Fitting a minibinder to corrinoid adenosyltransferase

Arginine is the signature residue of this site on corrinoid adenosyltransferase from an Elusimicrobiota bacterium, recurring across a mostly helical surface among leucines, alanines and other residues. The binder is a 67-residue miniprotein that faces the site with its first and third helices. All structures and binding effects described here are computed predictions, with no laboratory measurement behind them.

Target sequence: MKTRLGKGDDGTTRLADGTRVRKSDPRVAACGELDELNCRLGAARAALPRRLRGLSRSLLRIQTELFEIGGRKPPPGRFVRALELELRAMQTALPSLEGFVLPGGRRASVELHLARSACRRAERAAAALSRPAPGALPYLNRLSDWLFAAARRAS

Starting binder sequence: SDDEERAEQIEMLAGGVKQLEPEDAVRARRRIAELVRQGKSMDTVYTAGFAFMVELLEEAERRRAAR

Folding the sequences together gives this model.
């Protein structure tokens, strides 16, 4: 009886469009980093205190946007504008930084710092693509700043 | 507490309004007030308020680009 290989046992996988590629393809790496980032955002949402329900809803929106980016849909400019607007709103409410901020403290803040780290990895993976989706890099760059400000609000 | 949650959302909306040009800030405050008067939940006011402010920012960008 012939031994069957499972899907992906030969070092290949399918992209969302059905294209078969090697698992070493940069597009697979970028998708994997976006998936981890999305999981980290889910963990942060689970840890957010009730007083930050607005940020929790923003994280849910961002998870939806990331899912679309992972499906190779270029994010419209309004996605970046929403991140920028919310970032600036958070900064208006935060005191000026007087020194280096160490990740730590309340669980939600820790999770948001971890999500920021994953976001920076996802940005690098996307930057490695020969043709990243238009707008994806500005989005991920802004999201990194957004997560930092959110982590401060959650501290 | 519910009071802290509401205060945070109001603070965020106010911070967003501060990012707008004066004429657009008036429009944003009016829209937010209308949503509150309609009895919308604070979550709805927050989400719709920010969505409207993003639209205003897009309009402002188009005005700037047309010059």
């Amino acid at each position: 009886m012939k031994t069957r290989l499972g899907k992906g046992d030969d070092g290949t996988t399918r992209l969302a469009d059905g294209t078969r590629v090697r698992k070493s393809d940069p597009r697979v790496a970028a998708c994997g980093e976006l998936d981890e980032l999305n999981c980290r955002l889910g963990a942060a949402r689970a840890a957010l205190p009730r007083r930050l329900r607005g940020l929790s809803r923003s994280l849910l929106r961002i998870q939806t946007e990331l899912f679309e980016i992972g499906g190779r849909k270029p994010p419209p400019g309004r996605f970046v504008r929403a991140l920028e607007l919310e970032l600036r709103a958070m900064q208006t409410a935060l005191p000026s930084l007087e020194g280096f901020v160490l990740p730590g403290g309340r669980r939600a803040s820790v999770e948001l710092h971890l999500a920021r780290s994953a976001c920076r990895r996802a940005e690098r993976a996307a930057a490695a693509l020969s043709r990243p989706a238009p707008g994806a890099l500005p989005y991920l760059n802004r999201l990194s700043d957004w997560l930092f400000a959110a982590a401060r609000r959650a501290s | 507490s519910d009071d802290e949650e509401r205060a945070e959302q109001i603070e965020m909306l106010a911070g967003g309004v501060k990012q707008l040009e004066p004429e657009d800030a008036v429009r944003a405050r009016r829209r937010i007030a209308e949503l509150v008067r309609q009895g919308k939940s604070m979550d709805t006011v927050y989400t719709a308020g920010f969505a409207f402010m993003v639209e205003l920012l897009e309009e402002a960008e188009r005005r700037r680009a047309a010059r």

Each design makes one mutation in the best design so far, initially the starting binder, and is compared with it.

Q: Binder E8, in helix 1, rests against target R51 and L52 and forms a salt bridge with R153. Is the E8->M design predicted to gain or lose affinity?

A: It is predicted to lose a great deal and is set aside. No reliable bound structure emerges, but removing the charge that pairs with target R153 is a plausible cause.

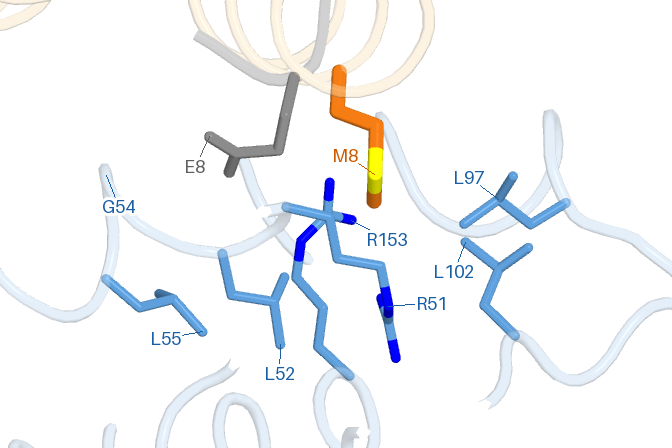
E8->M near target R51, L52 and R153, with the old side chain gray, the new one orange and target residues blue. Throughout, dashed lines are the polar contacts of just the one model drawn; the text follows the consensus of the predictions, so the two can differ.

Q: Binder Q9, in helix 1, only grazes target G54. Would Q9->F hurt how the binder sticks?

A: No, the prediction shows no real effect, and Q9 stays. The phenylalanine lies against target R53 and G54, and binder E8 and Y46 gain hydrogen bonds to the target backbone. However, E8 loses its salt bridge to target R153, which may cancel those gains.

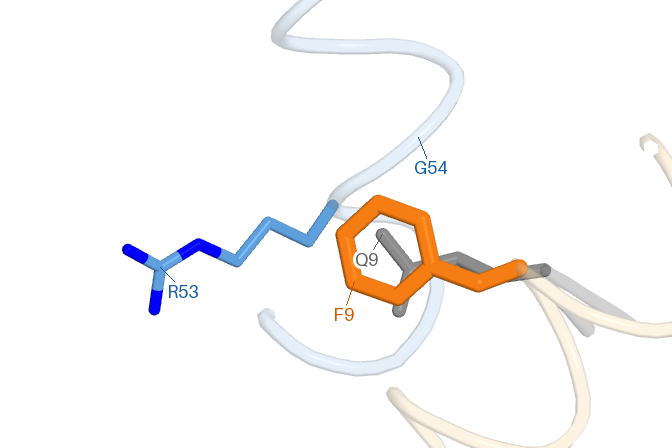
Q9->F beside target R53 and G54.

Q: Binder E4, in helix 1, has only slight contact with target R51. Would the design bind better or worse after E4->L?

A: Worse, according to the prediction, so E4 stays. Leucine makes equally slight contact. Opposite charges attract even without touching, so the loss of charge may matter here.

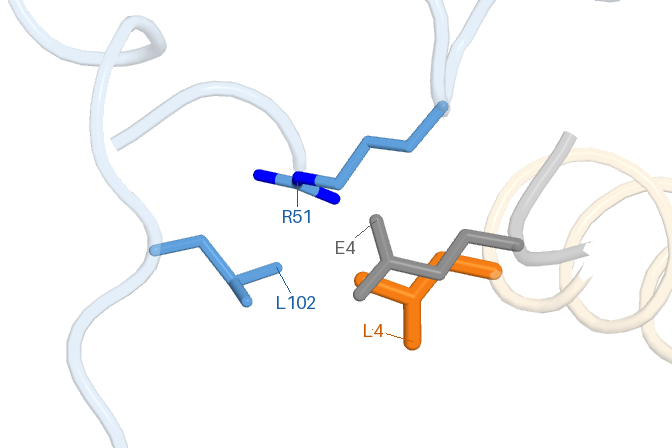
E4->L with target R51 and L102.

Q: Binder L57, in helix 3, sits against target L85. If the L57->F design were made, would it lose its grip?

A: Yes, its grip is expected to loosen, and L57 is retained. The variant cannot be placed reliably on the target, so it is only a guess that the rigid ring fits poorly.

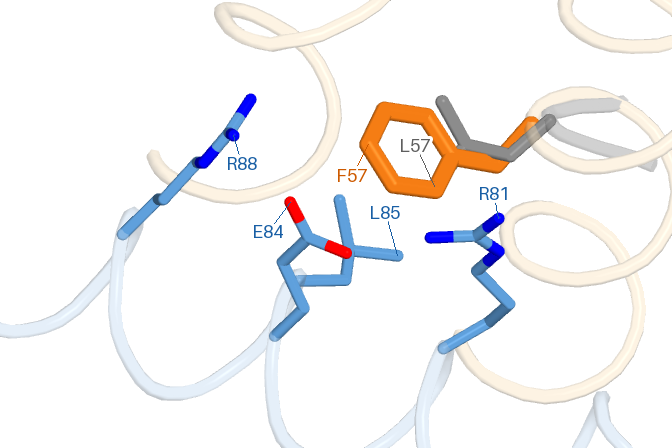
L57->F near target R81, L85 and R88.

Q: Binder E8 still contacts target R51 and L52 and pairs with R153. Does the E8->K design gain or lose affinity?

A: Its predicted affinity falls sharply, and E8 stays. The bound arrangement is uncertain, but lysine would bring a positive charge among arginines. Together with the methionine result, this suggests that the position needs its negative charge.

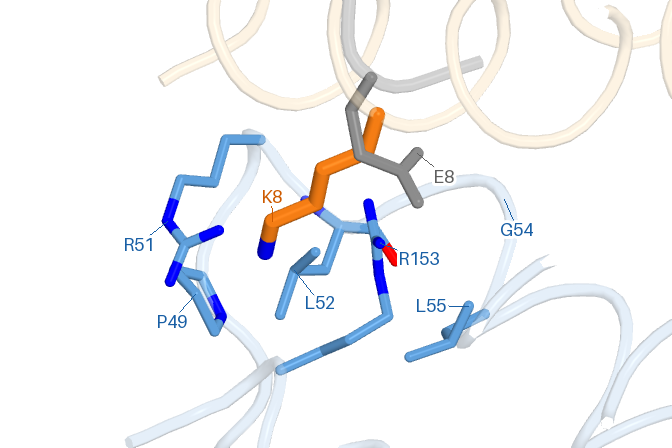
E8->K laid onto the earlier design's pose, near target R51, L52 and R153.

Q: Binder Y46, in helix 3, lies against target G54. Would Y46->Q hurt binding?

A: No, computed binding is about the same, and the mutation is not adopted. Glutamine hardly reaches target G54, which suggests that the ring's contact contributes little in this design.

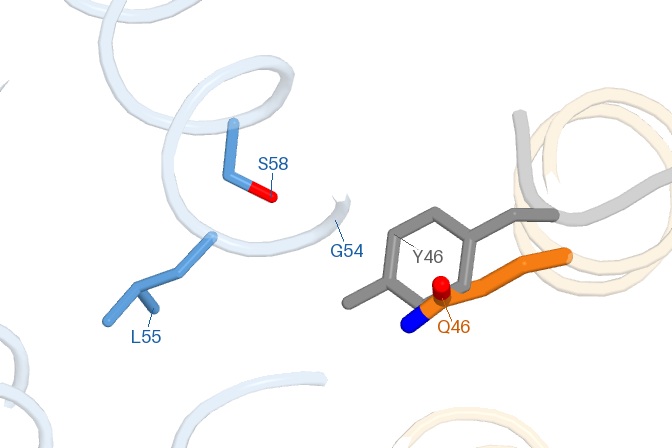
Y46->Q with target G54, L55 and S58.

Q: Binder E5, in helix 1, leans on target R50 and R53, forming a salt bridge with the latter. Would the design bind better or worse after E5->F?

A: Better, the model predicts, making this the best design so far. F5 settles against target R51 and R53, probably because an aromatic face suits arginine's flat charged group and long stem. Binder D2 takes over the salt bridge to R53, and binder M12 and Y46 now reach target E86, although a few other packing contacts lapse.

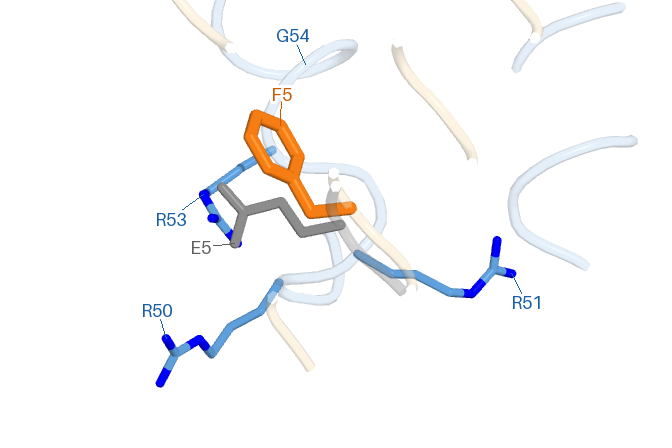
E5->F among target R50, R51 and R53.

Q: With F5 in place, binder E4 now rests against target R51. Would the E4->Q design lose its grip?

A: Yes, its modelled grip loosens, so E4 is kept. Glutamine only brushes target R51, and the contacts just gained by binder D2, M12 and Y46 disappear while some earlier ones return. Both neutral replacements fare worse, pointing to a role for the charge.

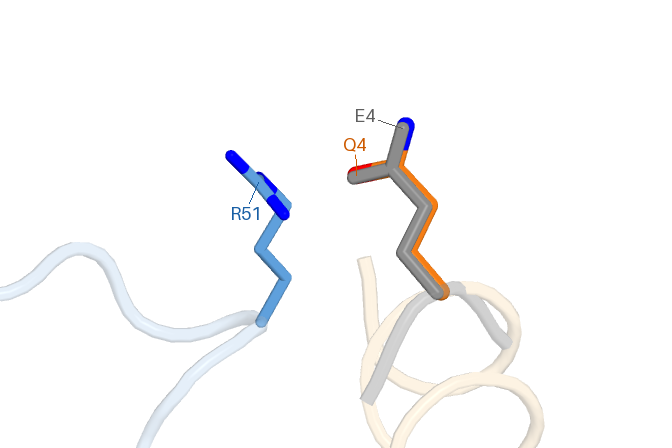
E4->Q beside target R51.

Q: Binder Q9 remains at the edge of contact with target G54. Does the Q9->E design gain or lose affinity?

A: It suffers a large predicted loss and is discarded, with no dependable structure to explain why. Phenylalanine was tolerated here, so size is an unlikely cause. Perhaps a carboxylate is shielded from water without reaching a positive partner.

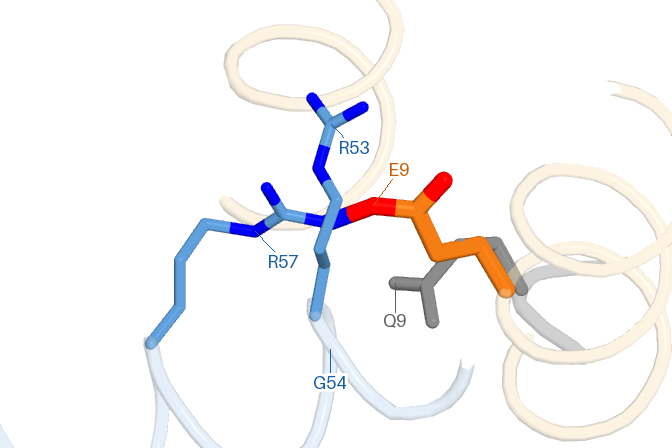
Q9->E near target R53, G54 and R57.

Q: Binder M53, in helix 3, just brushes target L85. Would M53->V hurt how the binder sticks?

A: Yes, it is predicted to hurt badly, and M53 stays. The variant's placement is unresolved. So small a contact hardly explains the loss, and methionine may instead support the binder's own helix packing.

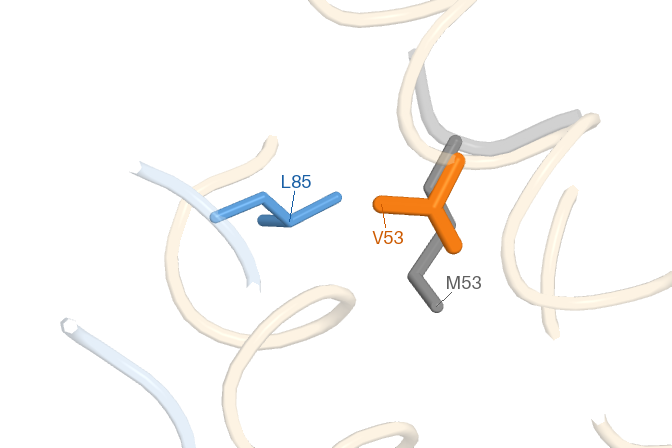
M53->V laid onto the earlier design's pose, beside target L85.

Q: Binder T47, in helix 3, makes a hydrogen bond to target R57. Would binding be better or worse after T47->D?

A: Better, by prediction, and D47 joins F5 in the best design so far. The hydrogen bond becomes a salt bridge with target R57. Adding charge attraction to an existing polar contact likely helps, even though binder D2 loses its bridge to target R50.

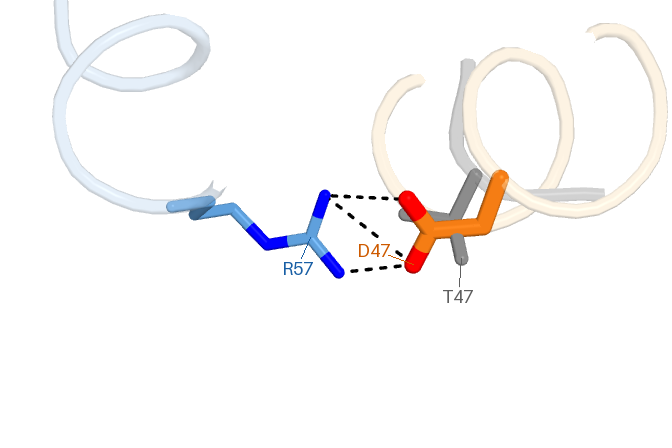
T47->D beside target R57.

Q: Binder M53 still makes only glancing contact with target L85. If the M53->L design were made, would its grip loosen?

A: Yes, the predicted grip is far weaker, so M53 is kept. Leucine does nestle against target L85, so the contacts do not explain the result. Both branched replacements fare poorly, suggesting a need for methionine's long, flexible shape.

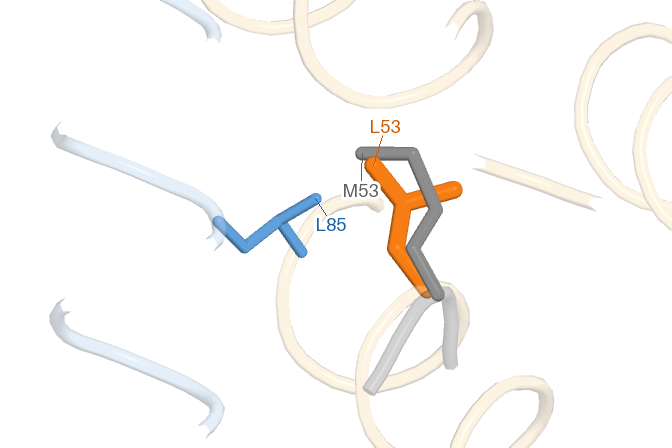
M53->L beside target L85.

Q: Binder V54, in helix 3, fits against target R78, R81 and A82. Does the V54->F design gain or lose affinity?

A: Neither; predicted affinity is conserved, and V54 stays. The ring meets the same target residues while contacts elsewhere are traded. Extra bulk seems to add little where valine already reaches.

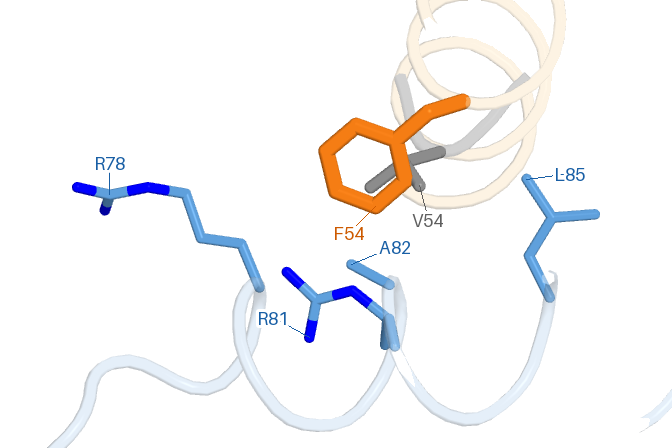
V54->F with target R78, R81 and A82.

Q: Binder E61, in helix 3, forms a salt bridge with target R81. Would E61->Q hurt binding?

A: Yes, it is expected to hurt greatly, and E61 is retained. Glutamine scarcely contacts target R81. Since its shape resembles glutamate's, the missing charge is the likely cause, and a restored bridge from binder D2 to target R50 does not make up for it.

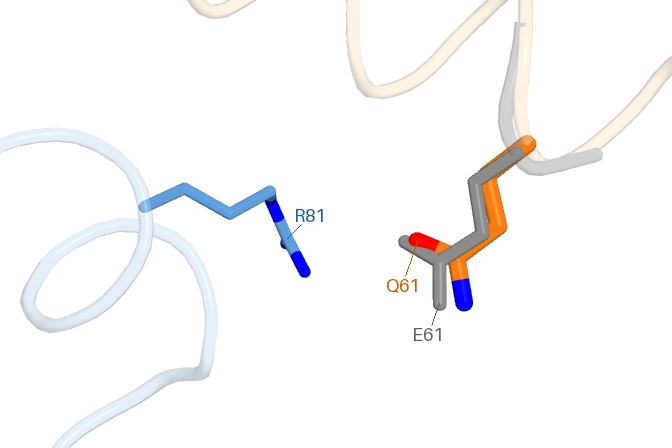
E61->Q beside target R81.

Q: In the binder carrying F5 and D47, Q9 still only skims target G54. Would the design bind better or worse after Q9->M?

A: Far better, in the prediction, and this becomes the best design so far. Methionine lies along target R53 and G54. Binder D2, E11 and D43 gain salt bridges to target R50, R153 and R53, respectively, while contacts from binder E11 to target A93 and binder Y46 to target E86 are lost. A flexible nonpolar chain may fill this space without disturbing nearby charge pairs. Phenylalanine reached the same residues without benefit, though in an earlier design.

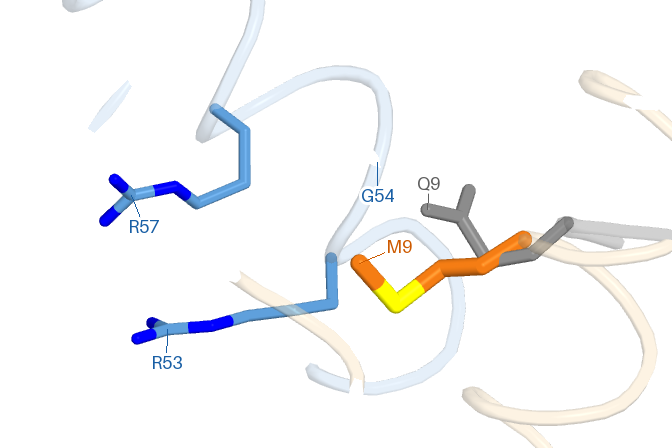
Q9->M near target R53, G54 and R57.

Q: Binder E61 continues to pair with target R81. Would the E61->D design lose its grip?

A: No, its computed grip is about the same, and E61 stays. Aspartate keeps the salt bridge, although binder D2 loses its link to target R50. Set beside the glutamine result, this suggests that charge matters more than length here.

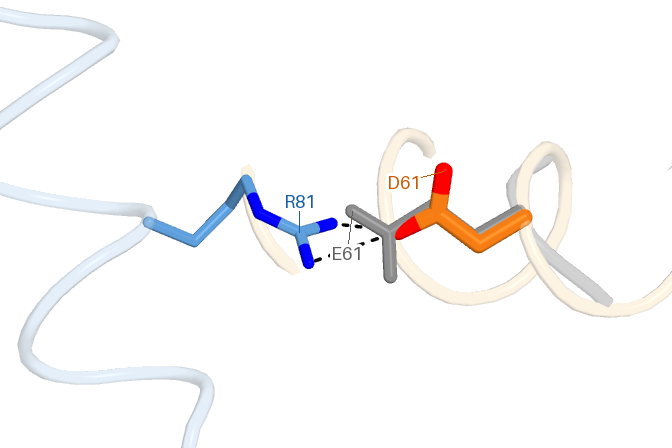
E61->D beside target R81.

Q: Binder M12, in helix 1, is tucked among target E86, A89, M90 and R153. Does the M12->I design gain or lose affinity?

A: It loses predicted affinity and is not kept. Isoleucine still contacts target M90 and R153 but gives up E86 and A89, probably because the shorter, branched chain cannot span the patch.

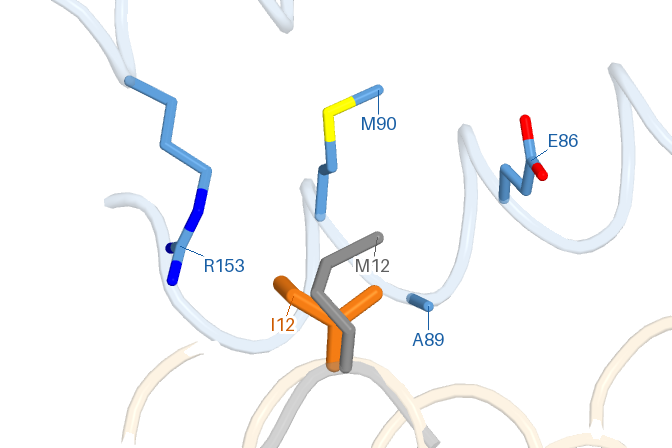
M12->I among target E86, A89, M90 and R153.

The best design overall carries E5->F, T47->D and Q9->M. It is predicted to bind far better than the starting binder, and its interface is modelled with confidence.

Final binder sequence: SDDEFRAEMIEMLAGGVKQLEPEDAVRARRRIAELVRQGKSMDTVYDAGFAFMVELLEEAERRRAAR

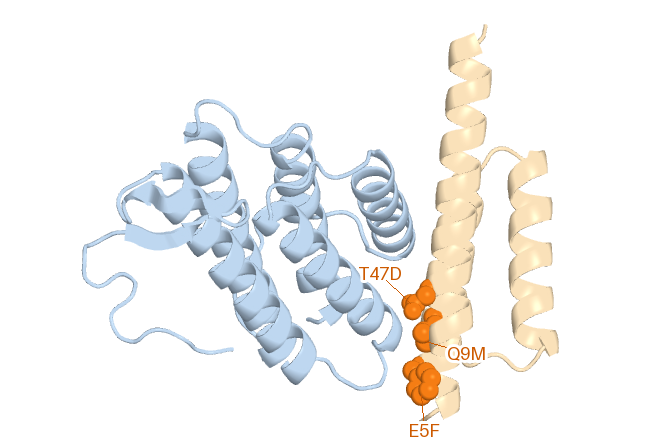
The final complex, with the target pale blue, the binder pale orange and the side chains changed from the start as orange spheres.

Against this target, the predictions favor acidic side chains placed where they can meet an arginine. Binder E8 pairs with target R153, binder D47 with target R57, and either E or D at binder position 61 with target R81, while binder E4 sits beside target R51. Binder D2, E11 and D43 add salt bridges that were not tested directly.

Between these charges, the predictions favor nonpolar side chains of particular shapes: an aromatic ring at binder position 5 against target R50, R51 and R53, and methionines at binder positions 9, 12 and 53. Binder Q19, F50, V54 and L57 cover the target helix around L85. Binder positions 46 and 54 each tolerate the one replacement tried.

The changes to avoid in the binder are removing the negative charge at 4, 8 or 61, introducing glutamate at 9, putting branched side chains at 12 or 53, and enlarging L57 to phenylalanine.